# Mutating a minibinder against ribosome-binding factor A

The starting design was a minibinder of 63 residues, with two helices joined by a loop. Its target was ribosome-binding factor A from Fokinia, or possibly one domain of that protein.

Target sequence: MYNHYFKGQAPSNRQAMLAKAIRNEIALLAVRGELLEYGISGEEVTITGSNISRDLKNASVFVHINNFLNSKDSKENGNSAPYDLLLKNFENAKHFIRSKICAAMSMRYVPQLYFKRDHSIDALHEIDVVIRSLSN

Starting binder sequence: DILKEELLELAYKIKNIWKQIEDEMEKYDAGKGESPKIDRLYKKFFKTVKEFRKVKKLYEKEQ

The predicted pose of the binder on its target:
Amino acid sequence: MYNHYFKGQAPSNRQAMLAKAIRNEIALLAVRGELLEYGISGEEVTITGSNISRDLKNASVFVHINNFLNSKDSKENGNSAPYDLLLKNFENAKHFIRSKICAAMSMRYVPQLYFKRDHSIDALHEIDVVIRSLSN
Amino acid sequence: DILKEELLELAYKIKNIWKQIEDEMEKYDAGKGESPKIDRLYKKFFKTVKEFRKVKKLYEKEQ
């Protein structure tokens, strides 16, 4: 019984759909201004993705501060204070966000949410700037 | 310029690793991926980013 779930060639469409829906719902909450009381502005933050465990109990939610590389000339990724604040704000909003996901998706069980900085987006942006600068 | 060439080489290496991450994440979303493999790719990605930034500092200092 346990292993038949993973023996199918079909991925859990439920995992993929749930991960996408969680990301989309959080992004929608931010755009609507429903997270402003938590200090989260939809114009300054992007929800870049979400991963969910196979048992659907845990979801990682990746967040990015828009234009972070252009603000304050962040030469190194050592200045993490804006992200520390953002992640704390999401942690404070966690239960509100889970209740909204529960309502929007009519779910009996909503995964635990773990908000994480998406360092990869900043890095990709930085290298794209360099490639454009040095190639042309 | 050796630093310029090294910087571009590292930048394209990072994009290649990112493509591998995207492919593995697609497998994971489909229920077929492995978390340890994705973790190793992210580790390699950020290690290469760190090297890129070191070379970038040297290049900018030489300008």

Both binder helices lay against the target's C-terminal helix. From the first, L7, L8, A11, Y12 and I14 covered the hydrophobic patch formed by target I127, V130, I131 and L134, while W18 rested on S120 and L124. From the second, F45, F46, V49 and F52 lined the target from H119 to V130. Salt bridges tied binder K15 to target D128, and binder R53 and K56 to target E126.

Every structure and binding effect described here was computed, and none was measured. Each variant was compared with the parent sequence, meaning the best design up to that point.

## E34->Q/F46->W

Binder E34, in the loop, had no lasting contact with the target. F46, in the second helix, lay against target H119 and S120.

With both mutations, predicted affinity rose, and this variant became the parent sequence. The binder shifted, and Q34 settled on target A27 with a hydrogen bond to the backbone of I47. W46 kept the phenylalanine's contacts and added A123. Binder W18 and M25 reached target H64, and M25 also met T46, while binder K15 came off I127. A new loop anchor and a broader ring could each have helped, but this variant could not separate them.

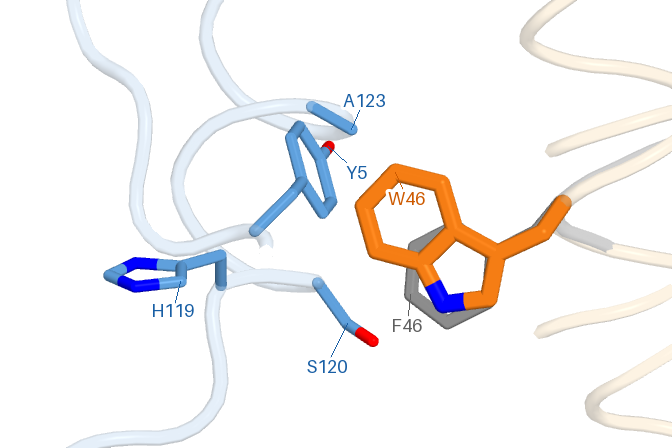
F46->W near target Y5, H119, S120 and A123, with the old binder laid onto the new pose, the old side chain in gray, the new one in orange and target residues in blue. Dashes in these pictures mark polar contacts in a single prediction; the description keeps to bonds found in a majority of the models.

## K15->Q

In the binder's first helix, K15 formed a salt bridge with target D128. Swapping it for a neutral glutamine left predicted affinity about the same, and the parent sequence stayed.

Q15 only grazed target I127 and I131. The salt bridge apparently contributed little, as often happens when water competes for exposed charges.

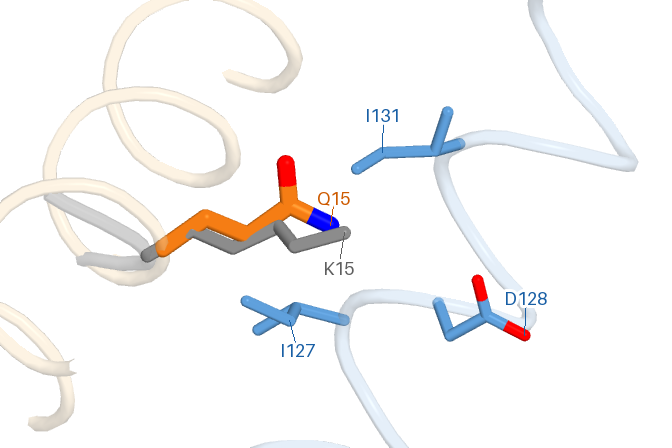
K15->Q with target I127, D128 and I131.

## W46->Y

Binder W46 spanned target H119, S120 and A123. With tyrosine in its place, predicted affinity fell, so the tryptophan was kept.

Y46 made a hydrogen bond to target D118 and still touched S120, but lost H119 and A123. Binder K15 regained its contact with I127. The new polar bond probably could not make up for the surface that the larger indole ring had covered.

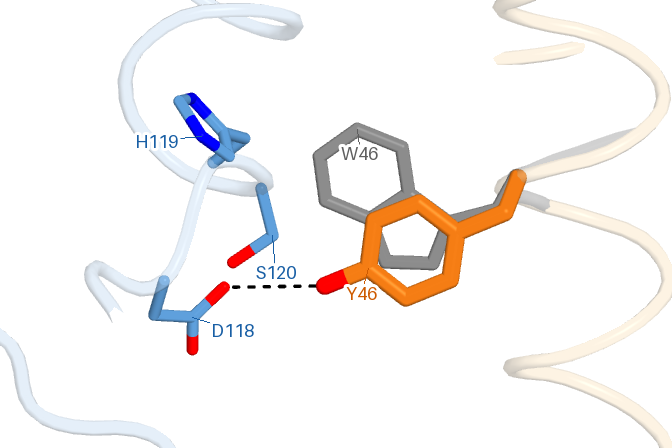
W46->Y with target D118, H119 and S120, the old binder laid onto the new pose.

## L7->T/W46->S

This variant placed small polar residues in both binder helices. L7 had rested on target V130 and L134, and W46 on H119, S120 and A123.

Predicted affinity dropped, and neither mutation was carried forward. T7 held only L134, and S46 had no stable partner. The binder moved, losing the hydrogen bond from Q34 to target I47 and the contacts of M25 with T46 and H64. Reduced hydrophobic packing was a likely cause, though the share of each mutation remained unknown.

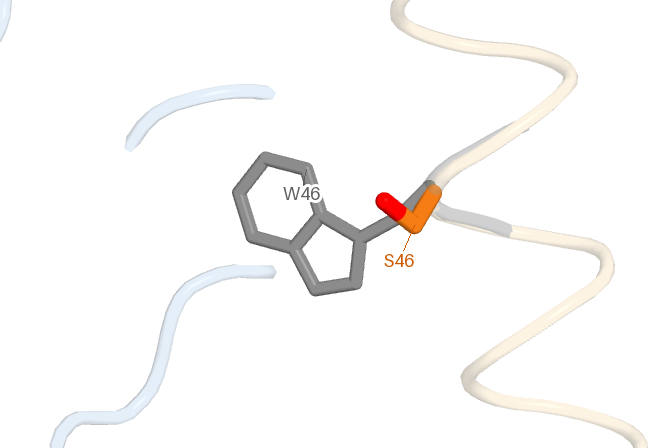
W46->S with the old binder laid onto the new pose and no target residue near enough to draw.

## D39->H

Binder D39, early in the second helix, formed a salt bridge with target R23. Histidine here raised predicted affinity, making this variant the new parent sequence.

H39 lay against R23 in place of the charge pair. Binder Q34 also gained target V31 and a hydrogen bond to the backbone of V45, while M25 left T46 and H64. A histidine ring can pack against an arginine and still tolerate polar surroundings. That fit, along with a better seated loop, may have outweighed the lost salt bridge.

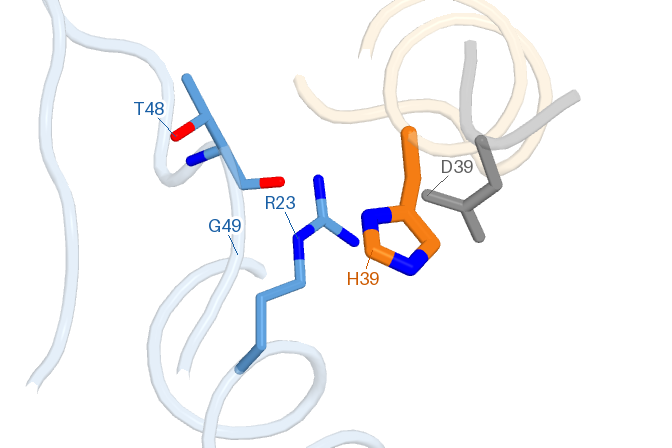
D39->H with target R23, T48 and G49.

## F45->T

F45, in the binder's second helix, sat on target S120, A123 and L124. When it became threonine, predicted affinity fell sharply, and the mutation was discarded.

T45 merely brushed target S120 and I121. Its neighbors suffered too: binder W18 lost S120 and W46 lost A123, although binder Y42 gained H64. The phenyl ring seemed both to cover a nonpolar patch and to support the tryptophans, roles that a short polar side chain could hardly fill.

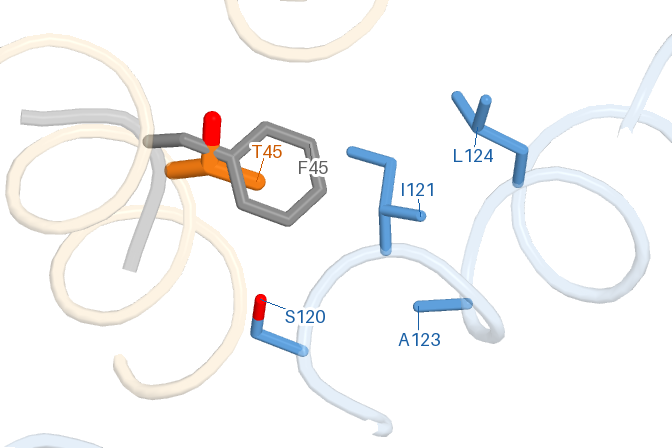
F45->T with target S120, I121, A123 and L124.

## Y28->T

Y28, in the binder's loop, made no persistent contact with the target. Threonine brought no real change in predicted affinity, and the parent sequence was retained.

T28 found no partner either, suggesting that the interface did not need an aromatic ring here.

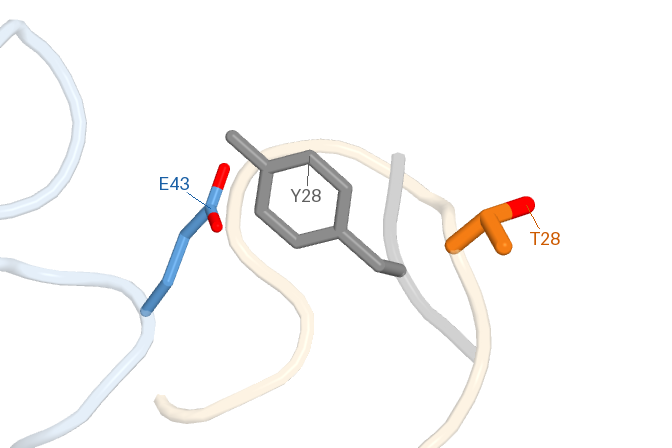
Y28->T with target E43.

## Y28->R

The same noncontacting binder tyrosine was next replaced by a long, positively charged arginine. Predicted affinity went down, so Y28 remained.

R28 formed no lasting contact, and the only gain was binder Y42 touching target H64. The contacts did not explain the decline.

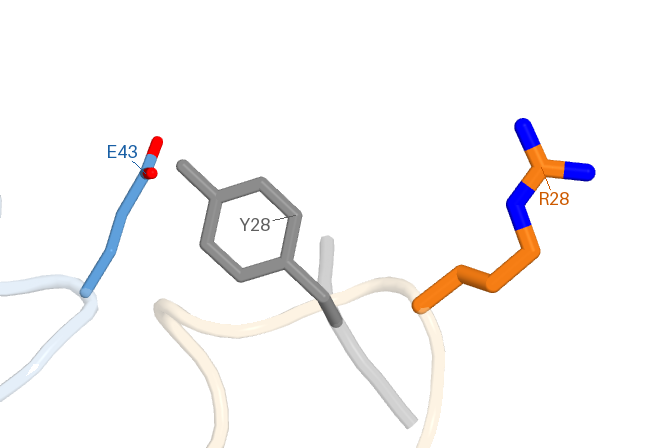
Y28->R with target E43.

## M25->F

Binder M25, late in the first helix, touched target N66. Phenylalanine lowered predicted affinity and was not adopted.

F25 actually reached more of the target, touching T46 and H64 as well as N66, but binder Q34 lost target V31. The rigid ring may have made its contacts at the expense of the loop's fit.

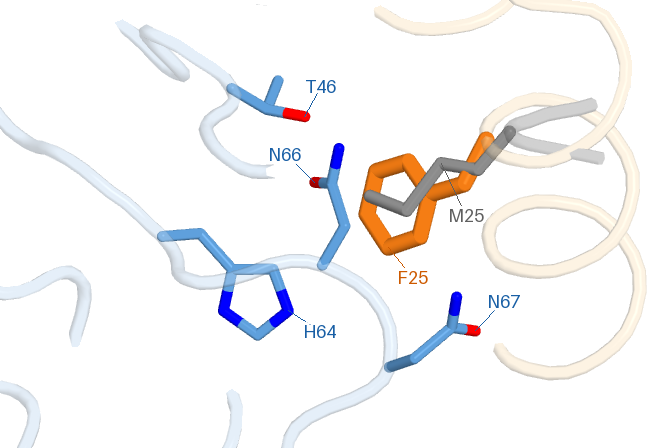
M25->F with target T46, H64, N66 and N67.

## Q34->E

Binder Q34 lay on target A27 and V31 and hydrogen bonded to the backbone of V45 and I47. This variant restored the starting glutamate, and predicted affinity fell. The parent sequence kept its glutamine.

The binder repositioned, leaving E34 in faint contact with target N13 and A16. Binder M25, Y42 and F45 lost target N66, T48 and A123, respectively. Glutamine's amide can donate hydrogen bonds to backbone carbonyls, whereas a charged glutamate cannot, which probably explained why the loop let go of the target's strand.

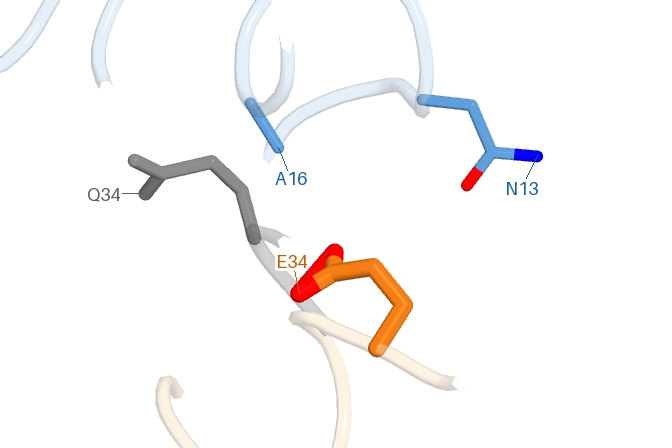
Q34->E with target N13 and A16, the old binder laid onto the new pose.

## F45->H

Binder F45, which covered target S120, A123 and L124, was exchanged for a smaller, more polar ring. The result was a large fall in predicted affinity, and phenylalanine stayed.

H45 retained only S120. Binder W46 again lost A123, and Q34 lost target V31. Taken with the threonine variant, this suggested that the site needed a large hydrophobic side chain and that a ring alone was not enough.

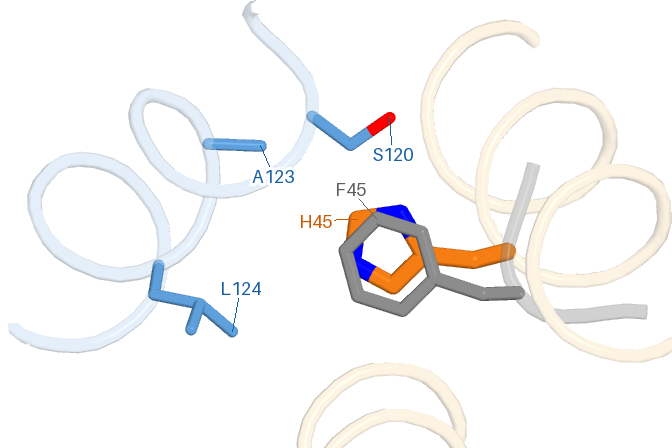
F45->H with target S120, A123 and L124.

## Q34->E/K50->R

Here the binder's Q34, which touched target A27 and V31 and bonded to the V45 and I47 backbone, was mutated together with K50, a second-helix residue with no regular target contact.

Predicted affinity declined, leaving the parent sequence in place. In a shifted pose, E34 lay on target A16, binder H39 moved to target F6 and A10, and R50 found no partner. Since Q34->E had been unfavorable alone, it was the likely cause, and the arginine did not rescue it.

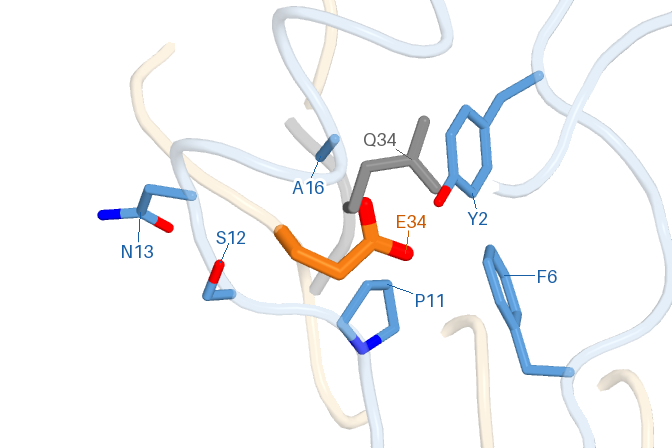
Q34->E with target Y2, F6, P11, S12, N13 and A16, the old binder laid onto the new pose.

## G31->Y

G31, in the binder's loop, only skimmed target V31. With tyrosine there, predicted affinity rose substantially, and the variant took over as the parent sequence.

Y31 spread across target V31, G42 and E43. The backbone of binder G33 and Q34 gained hydrogen bonds to target R23, and binder H39 added target K20. The ring probably covered surface that glycine had left open, and replacing so flexible a residue may also have steadied the loop.

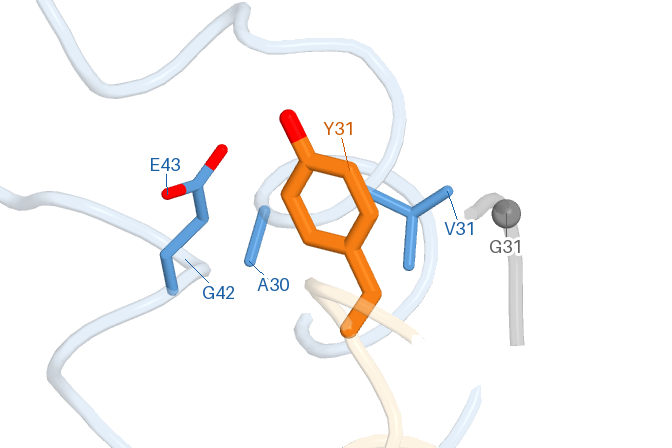
G31->Y with target A30, V31, G42 and E43.

## A11->E

A11, in the binder's first helix, touched target I131. Predicted affinity held roughly level with glutamate, so the parent sequence was unchanged.

E11 lay on target I127 and I131 but brought its negative charge close to D128. Nearby contacts were reshuffled, with binder L7 losing V130 and Y12 losing I131, while K15 gained L124. Added packing may have been offset by those losses and by charge repulsion.

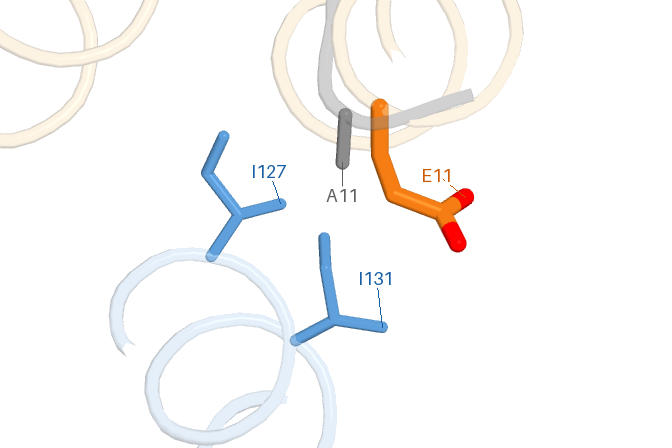
A11->E with target I127 and I131.

## H39->D

Binder H39 now rested on target K20 and R23. Returning it to aspartate sent predicted affinity steeply down, and the histidine was kept.

Despite its complementary charge, D39 scarcely reached R23. The pose changed, with binder Y31 losing target V31, binder A30 losing E43 and W18 losing I121, while M25 returned to T46 and H64. Histidine's packing appeared to support the arrangement that seated the loop.

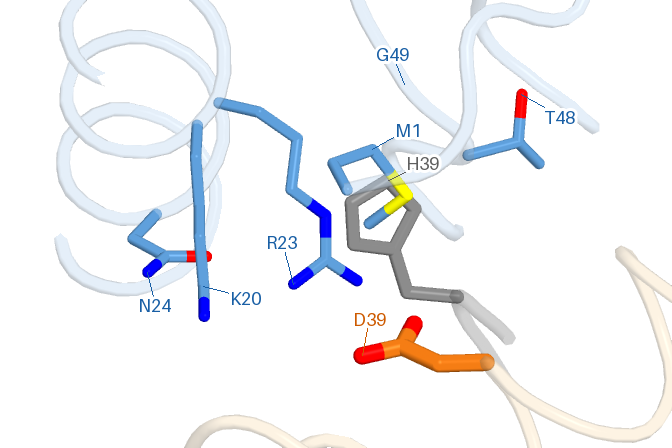
H39->D with target M1, K20, R23, N24, T48 and G49.

## H39->F

The binder histidine lying on target K20 and R23 was then changed to a nonpolar ring. Predicted affinity fell, and the mutation was not kept.

F39 touched target R23 and G49 but not K20, and binder R53 lost its packing with target Y2. A ring seemed useful here, but histidine's smaller, polar one probably suited the charged surroundings better.

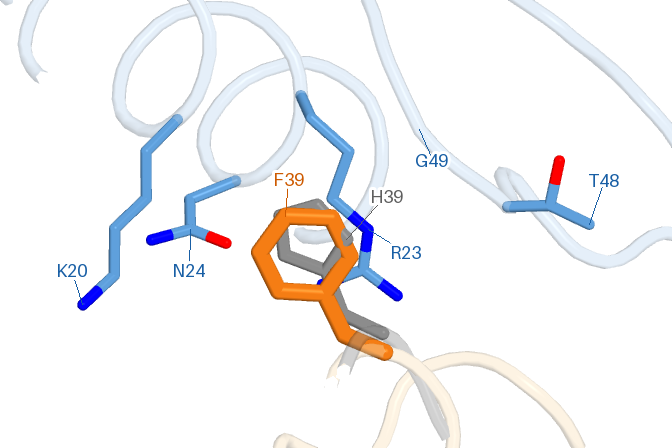
H39->F with target K20, R23, N24, T48 and G49.

## What the target wants from a binder

The best design carried G31->Y/E34->Q/D39->H/F46->W. Its predicted affinity was far above that of the start, and its interface was modelled with confidence.

Final binder sequence: DILKEELLELAYKIKNIWKQIEDEMEKYDAYKGQSPKIHRLYKKFWKTVKEFRKVKKLYEKEQ

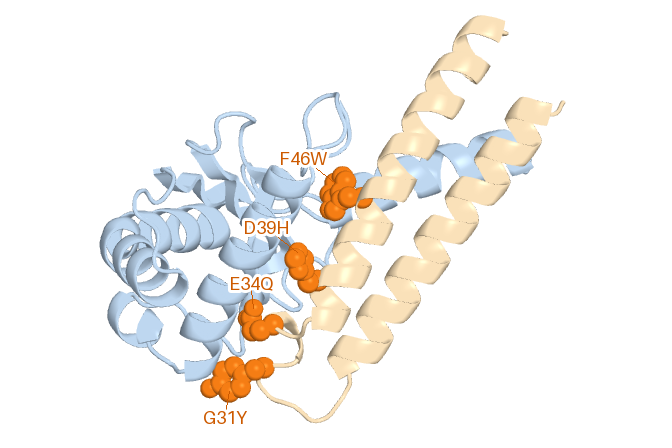
The whole final complex, with the target in pale blue, the binder in pale orange and side chains that differ from the start as orange spheres.

The predictions favored large hydrophobic rings over target H119 to L124, with phenylalanine at binder position 45 and tryptophan at 46. Along the rest of that target helix, the design kept its nonpolar contacts from binder L7, L8, I14, W18, V49 and F52 and its salt bridges to E126, though none of these was tested alone.

They also favored a second grip around the binder's loop: tyrosine at 31 to cover target V31, G42 and E43, glutamine at 34 to hydrogen bond with the target's backbone, and histidine at 39 to lie against K20 and R23.

The changes to avoid, by these predictions, were smaller or more polar residues at binder positions 45 and 46, acids at 34 and 39, phenylalanine at 25 or 39, and arginine at 28. Close packing and backbone hydrogen bonds appeared to matter more than the salt bridges that were tested.